The target is the Rieske iron-sulfur subunit of the cytochrome bc1 complex from Actinomycetes, part of the respiratory electron transport chain. The site consists largely of loops and neighbouring strands, and the binder is a nanobody of 120 residues.

Target sequence: MTDPPGIPRRTVLGCAAACALAASAGCSAGRAEDPAPFTAAATDIPVGGGVVYAERSTIITQPNPGEFQAFSTACPHQGCAVTEIRDGQLVCPCHGSRFRLADGSVERGPARDALSRRAIQVSGTDLRIT

Starting nanobody: QVQLVESGGGLVQAGGSLRLSCAASGSTFKFNAMGWYRQAPGKQREVVATSVLGGLTYYADSVKGRFTISRDNDKNTVDLQMNNLKPEDTADYYCRALRQVPESGSESYWGQGTQVTVSS

Computed backbone of the complex, before any changes:
């Protein structure tokens, strides 16, 4: 696997890292490829809809009662954020791609790939996203 | 080979009551949700009531206050007490059990259905 050109060595936002390893350490804020884990309340997620957690780059949906799914907000078409939930669909406003609540699959292009999943674990009334 | 078996359907006059029961077998895991859906002739299947692990319950607006869902996690059963039945409640009733898999979404298991007919 080849590294992306021009990015990985220092990484990111510029950092006074004291890392002796080949990877730029976590001295760069905000460059982590996986968003931090967080907890959401199941009661906040409408049945037949969802909630966009913009600061977490995550959408949580409840397509059927007790069925929870989590997706990245990153639209696979050109990387715009999915910011709307409309007519039972996840909507990217940039070019109008739409995705299914149940599995993030494409309902309408121009996107051709599903939204990436985030792991979601239901514990009581808490939803833990990792 | 999860199997869901419903019972308790039948013919009842309007205003009457029925209790549906569903037992799940063959599972090596816990279900996140167990509940009841119904389908009237010529209509789409719709949720009636769902019991979610952790104590949450959901009722369709059309049955709220008349139907009560209860779940026994030790026996893997879910029951639906249906009171004050109306002709509009006539449908095939299906038990659904839902497994939530954190990395890969969800799996649904369905019973064969039990018929409820409410005569006026």
């Amino acid at each position: 696997m080849t590294d992306p050109p021009g990015i990985p060595r220092r990484t990111v936002l510029g950092c006074a890292a004291a890392c002796a390893l080949a990877a730029s350490a976590g001295c760069s804020a905000g460059r982590a490829e996986d968003p931090a884990p967080f907890t959401a309340a199941a009661t906040d997620i409408p049945v037949g809809g969802g909630v966009v957690y913009a600061e977490r780059s995550t959408i949580i949906t409840q397509p059927n009662p007790g069925e929870f799914q989590a997706f990245s907000t990153a639209c696979p078409h050109q990387g715009c954020a999915v910011t709307e939930i409309r007519d039972g669909q996840l909507v990217c406003p940039c070019h109008g791609s739409r995705f299914r609540l149940a599995d993030g699959s494409v309902e309408r292009g121009p996107a051709r790939d599903a939204l990436s999943r985030r792991a979601i674990q239901v514990s009581g009334t808490d939803l833990r996203i990792t | 080979q999860v199997q869901l078996v419903e019972s308790g359907g039948g013919l009842v006059q309007a205003g009457g009551s029925l209790r549906l029961s569903c037992a799940a077998s063959g599972s090596t895991f816990k279900f996140n949700a167990m509940g009841w859906y119904r389908q009237a002739p010529g209509k789409q299947r719709e949720v009636v009531a769902t019991s979610v692990l952790g104590g949450l319950t959901y009722y369709a607006d059309s049955v709220k206050g008349r139907f009560t869902i209860s779940r026994d996690n030790d026996k893997n059963t879910v029951d639906l007490q249906m009171n004050n039945l109306k002709p509009e409640d006539t449908a095939d009733y299906y038990c659904r059990a839902l497994r939530q898999v954190p990395e890969s979404g969800s799996e649904s298991y369905w019973g064969q259905g039990t018929q409820v007919t409410v005569s006026s």

Numbering runs sequentially along each chain, without an antibody scheme. All structures and outcomes here come from computation, not experiment.

Initially, the nanobody's V47, T50, V52 and Y58 rest against target P65 and G66, while its R96 forms a salt bridge with target E67. In CDR3, Q100 and P102 hydrogen-bond to the backbone of target F68 and I120, respectively.

The first candidate carries G54Q, and its complex is predicted to be more stable than the starting one. This CDR2 position only grazes target T125 before and after, but nearby V52 gains packing on target P65 and F68, and L53 on target V122. Replacing a flexible glycine may settle the loop, although CDR3 loses some contacts. This becomes the current lead.

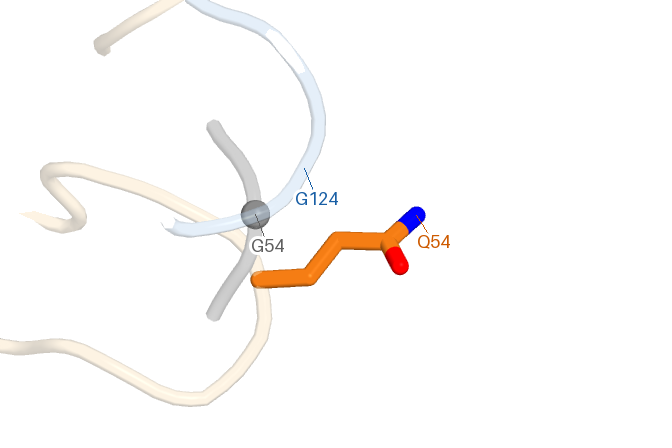
G54Q near target G124, with the old side chain gray, the new one orange and target residues blue. In every panel, a dashed line is a polar contact in that particular model; the text counts only contacts that most of the models share.

E103D/S104Y produces looser predicted binding than the current lead and is dropped. These CDR3 positions barely reach target A119 and R117 in either form, so the contacts do not explain the decline.

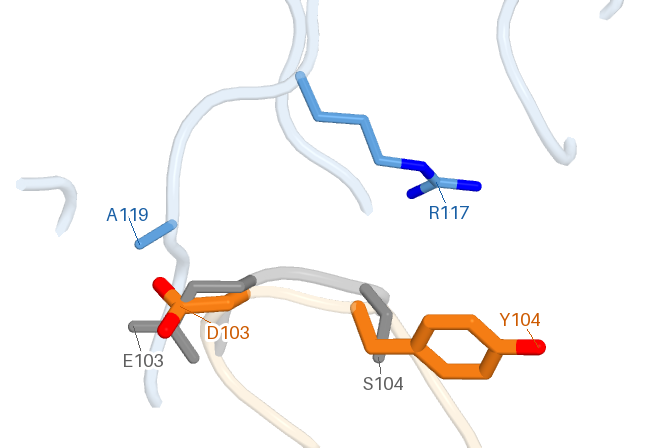
E103D/S104Y beside target R117 and A119.

Versus the current lead, S106Q is expected to bind worse. Both side chains merely brush the target around E67, but the backbone hydrogen bond between binder P102 and target I120 disappears. The longer glutamine may displace CDR3 here, and serine stays.

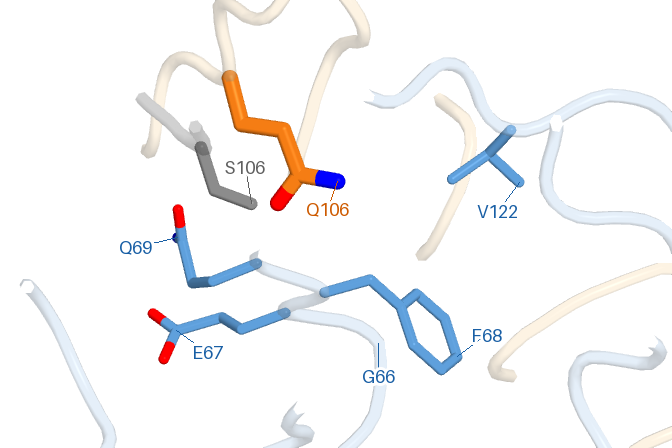
S106Q with target G66, E67, F68, Q69 and V122.

Per the model, T50M/Q54D probably boosts affinity. Methionine packs on target P65 as threonine did, offering a longer nonpolar surface to the proline ring, while D54 now packs on target G124. Binder S104 and S106 also gain hydrogen bonds to target R117 and the F68 backbone. Neither change can be credited alone, and both enter the current lead.

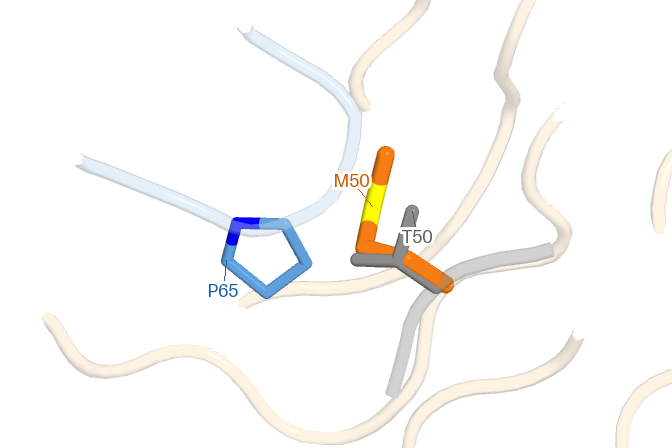
T50M against target P65.

S106Q on this new background likely gives a looser binder. Glutamine still packs on target E67 but loses serine's hydrogen bond to the F68 backbone. Bonds from binder N32 to target G66 and from S104 to target R117 also vanish, suggesting a wider disturbance. The lead stands.

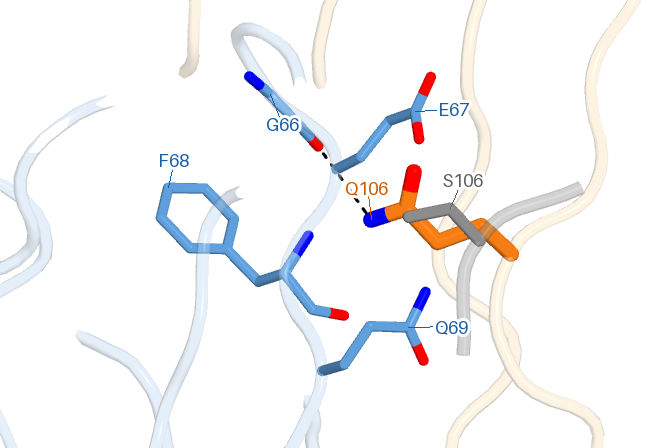
S106Q beside target G66, E67, F68 and Q69.

Carrying P102R, the modelled complex appears less stable, so proline stays. Arginine packs on target A119 but gives up the backbone bond to I120 and the packing on Q121, and binder S104 releases target R117. Proline's rigid ring plausibly holds CDR3 in shape for backbone pairing.

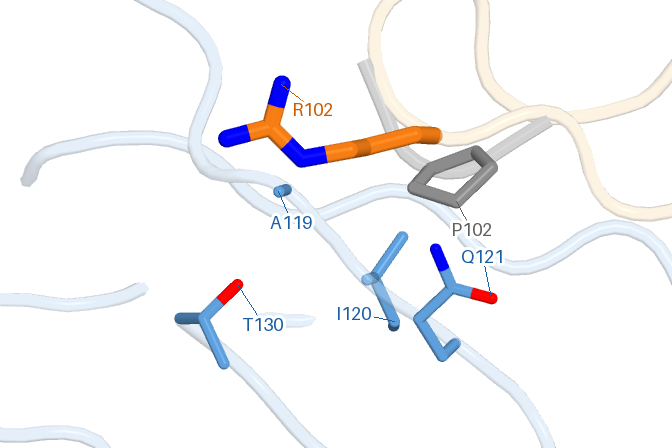
P102R with target A119, I120, Q121 and T130.

N32I/Q100R produces looser predicted binding and is set aside. In CDR1, isoleucine cannot make asparagine's side-chain hydrogen bond to target G66. R100 keeps the bond to the target F68 backbone but stops packing on I120 and V122, and binder P102 loses its hold. Either change could be responsible.

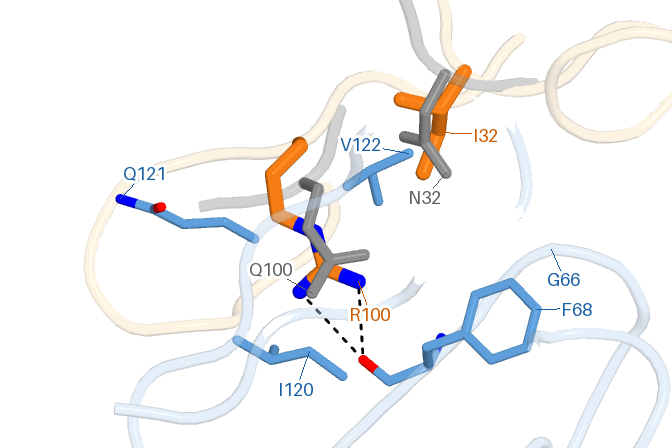
N32I/Q100R among target G66, F68, I120, Q121 and V122.

Versus the current lead, A33S/R96K is expected to bind better. S33, like alanine, hardly touches target G66, and lysine keeps the salt bridge to target E67 without arginine's additional packing. Binder N32 even loses its bond to G66, so the contacts leave the gain unexplained. Both changes are carried forward.

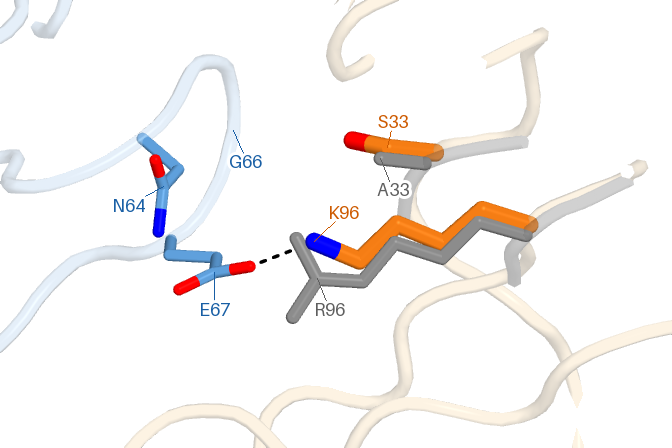
A33S/R96K near target N64, G66 and E67.

Per the model, Q100R/E103D probably lowers affinity. R100 bonds to the backbone of target F68 and I120 but leaves V122, and D103 has no lasting contact. Binder P102 again loses target I120 and Q121, and S104 loses R117. Arginine may crowd out the loop's own backbone pairing. Neither change is kept.

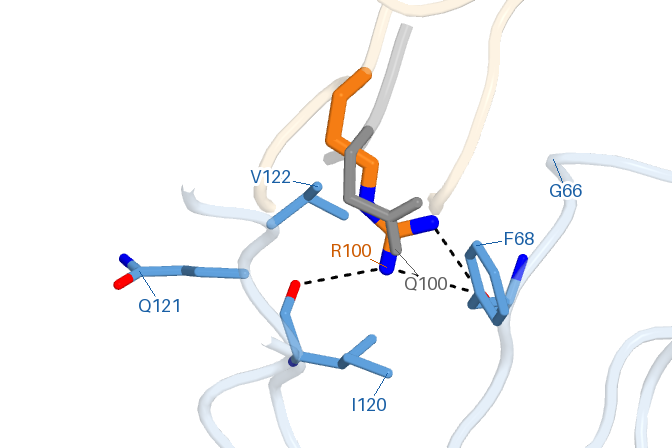
Q100R with target G66, F68, I120, Q121 and V122.

S33L/S106Q likely gives a far looser binder and is discarded. Leucine packs on target G66 and E67, which serine scarcely reached, and Q106 adds a bond to target Q69. However, the pose shifts, and binder V52 and L53 lose packing in the target's P65 to F68 stretch. The new contacts may come at the cost of the overall fit.

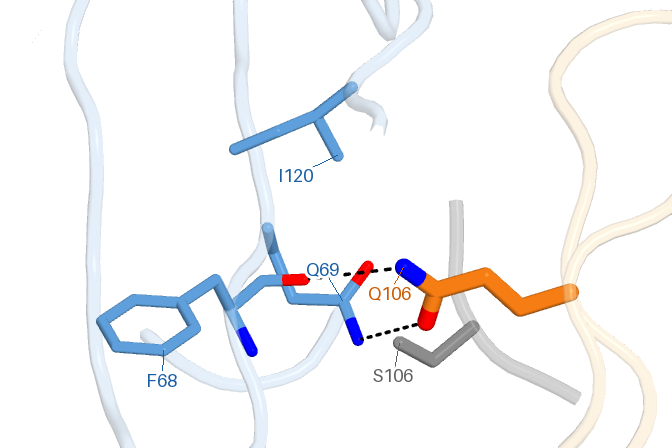
S106Q near target F68, Q69 and I120, with the old binder laid onto the new pose.

Carrying S106Q alone, the modelled complex appears as stable as the current lead, which stays. Glutamine retains the bond to the target F68 backbone and adds one to Q69, perhaps offsetting bonds lost by binder Q100 and S104. Its effect evidently depends on the background, and this result points to S33L as the trouble in the previous pair.

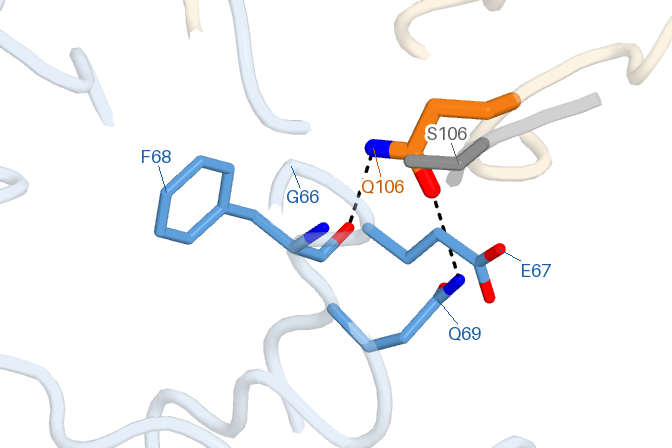
S106Q alongside target G66, E67, F68 and Q69.

K96R/E103D produces equivalent predicted binding and is not adopted. Arginine preserves the salt bridge to target E67 and adds packing, while position 103 remains marginal. Either positive side chain seems able to serve here.

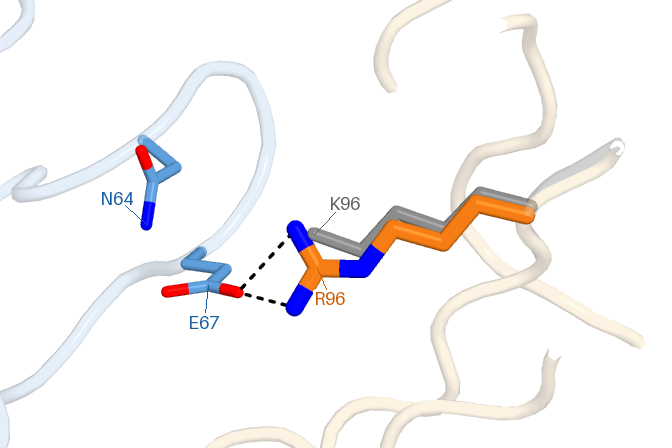
K96R near target N64 and E67.

Versus the current lead, M50T/K96R is expected to bind far worse. The contact with target P65 and the E67 salt bridge persist, but binder D54, L98 and Q100 lose packing on target G124, G66 and V122, respectively. Since K96R was tolerated in the previous pair, losing methionine is the likelier cause. The lead is unchanged.

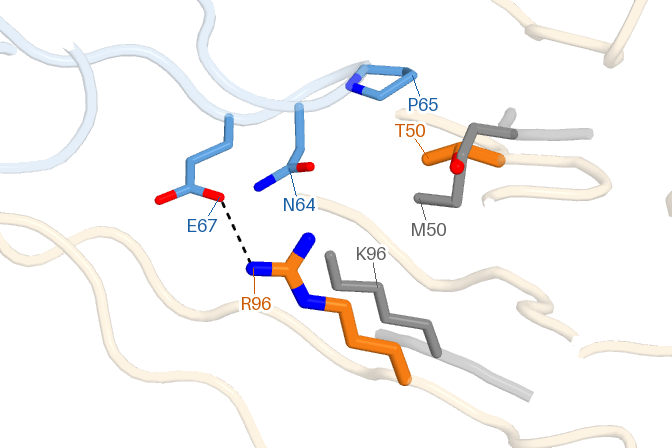
M50T/K96R with target N64, P65 and E67.

Per the model, S104I probably leaves affinity unaltered. Position 104 bonds to target R117 through its own backbone, which isoleucine supplies just as serine does. Binder S106 gains a backbone bond to target F68 without evident benefit, and S104 stays.

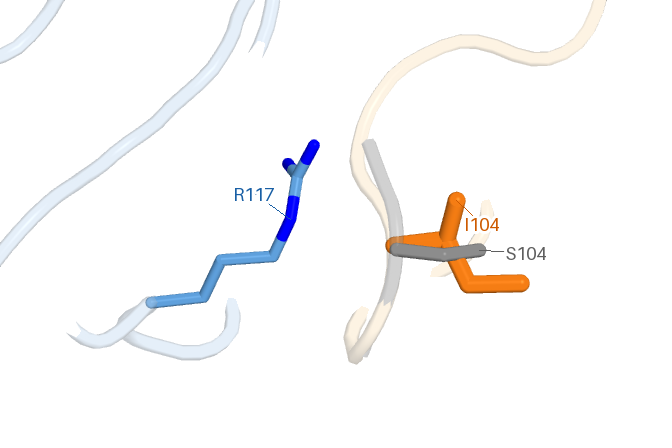
S104I beside target R117.

L53I/S104P likely gives a looser binder and is dropped. Leucine spans target F68, V122 and T125, whereas isoleucine, branching closer to the backbone, reaches only T125. P104 keeps the bond to target R117, but binder S106 loses target E67 and F68. Poorer hydrophobic fit, a stiffened CDR3 or both may be responsible.

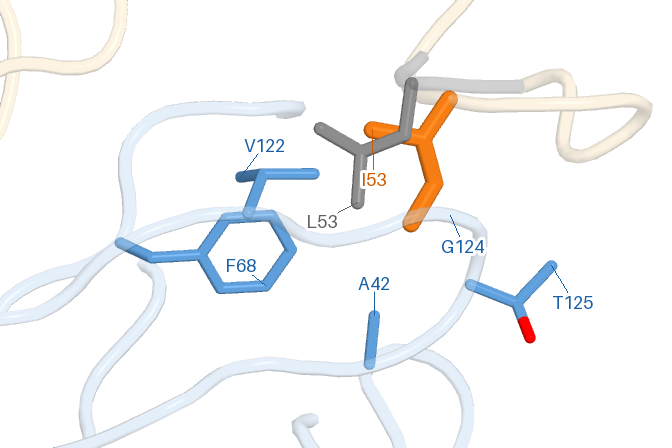
L53I among target A42, F68, V122, G124 and T125.

Carrying Y58H, the modelled complex appears as stable as the current lead. Both rings pack on target V47 and P65, suggesting that a flat side chain suffices at this CDR2 position. Tyrosine is retained.

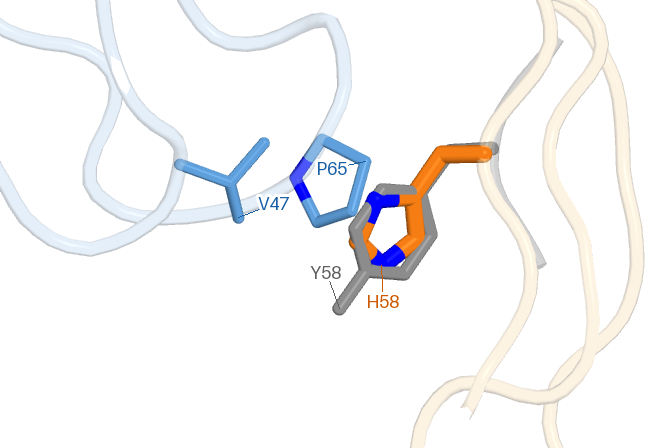
Y58H against target V47 and P65.

M50I/Q100L produces far looser predicted binding and is not kept. Isoleucine still packs on target P65 and leucine on V122, but leucine has no amide to bond to the target F68 backbone. Binder S106 also loses its bond there, and V52 leaves target G66. The two changes cannot be separated.

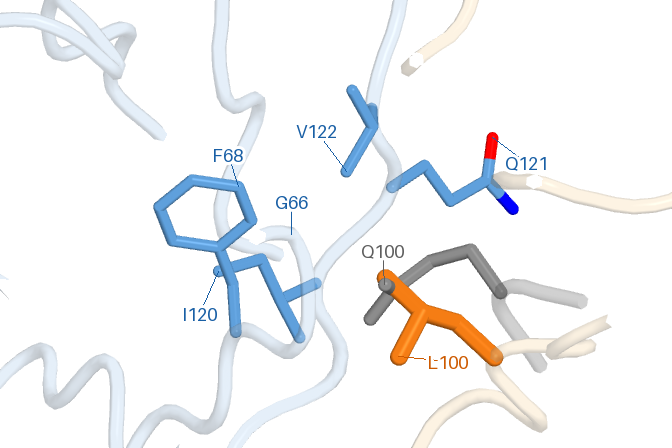
Q100L with target G66, F68, I120, Q121 and V122.

The best design overall is the lead reached with A33S/R96K. It carries A33S/T50M/G54D/R96K relative to the start and is predicted to bind far better, with a confidently modelled interface.

Final nanobody: QVQLVESGGGLVQAGGSLRLSCAASGSTFKFNSMGWYRQAPGKQREVVAMSVLDGLTYYADSVKGRFTISRDNDKNTVDLQMNNLKPEDTADYYCKALRQVPESGSESYWGQGTQVTVSS

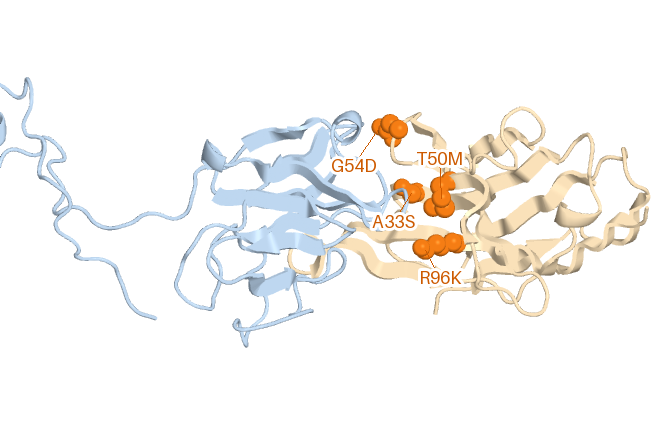
The final complex, with the target pale blue, the binder pale orange and side chains that differ from the start as orange spheres.

The predictions favor a binder that covers target P65 with nonpolar side chains: methionine at 50, supported by V47, V52 and a ring at 58. Nearby, they favor leucine at 53 across target F68 and V122, and aspartate at 54 against target G124, although the preferences at 50, 53 and 54 rest on paired changes. Target E67 suits a positive partner at binder position 96, whether lysine or arginine.

In CDR3, the predictions favor hydrogen bonds to the target's backbone, with Q100 and S106 addressing F68 and P102 pairing with I120. Position 104 reaches target R117 through its own backbone and accepts serine or isoleucine. They weigh against bulk at 33, β-branched residues at 50, arginine or leucine at 100, and arginine at 102, while glutamine at 106 is at best neutral. Be wary of any change that adds a local contact but disturbs CDR2 packing or CDR3 backbone pairing.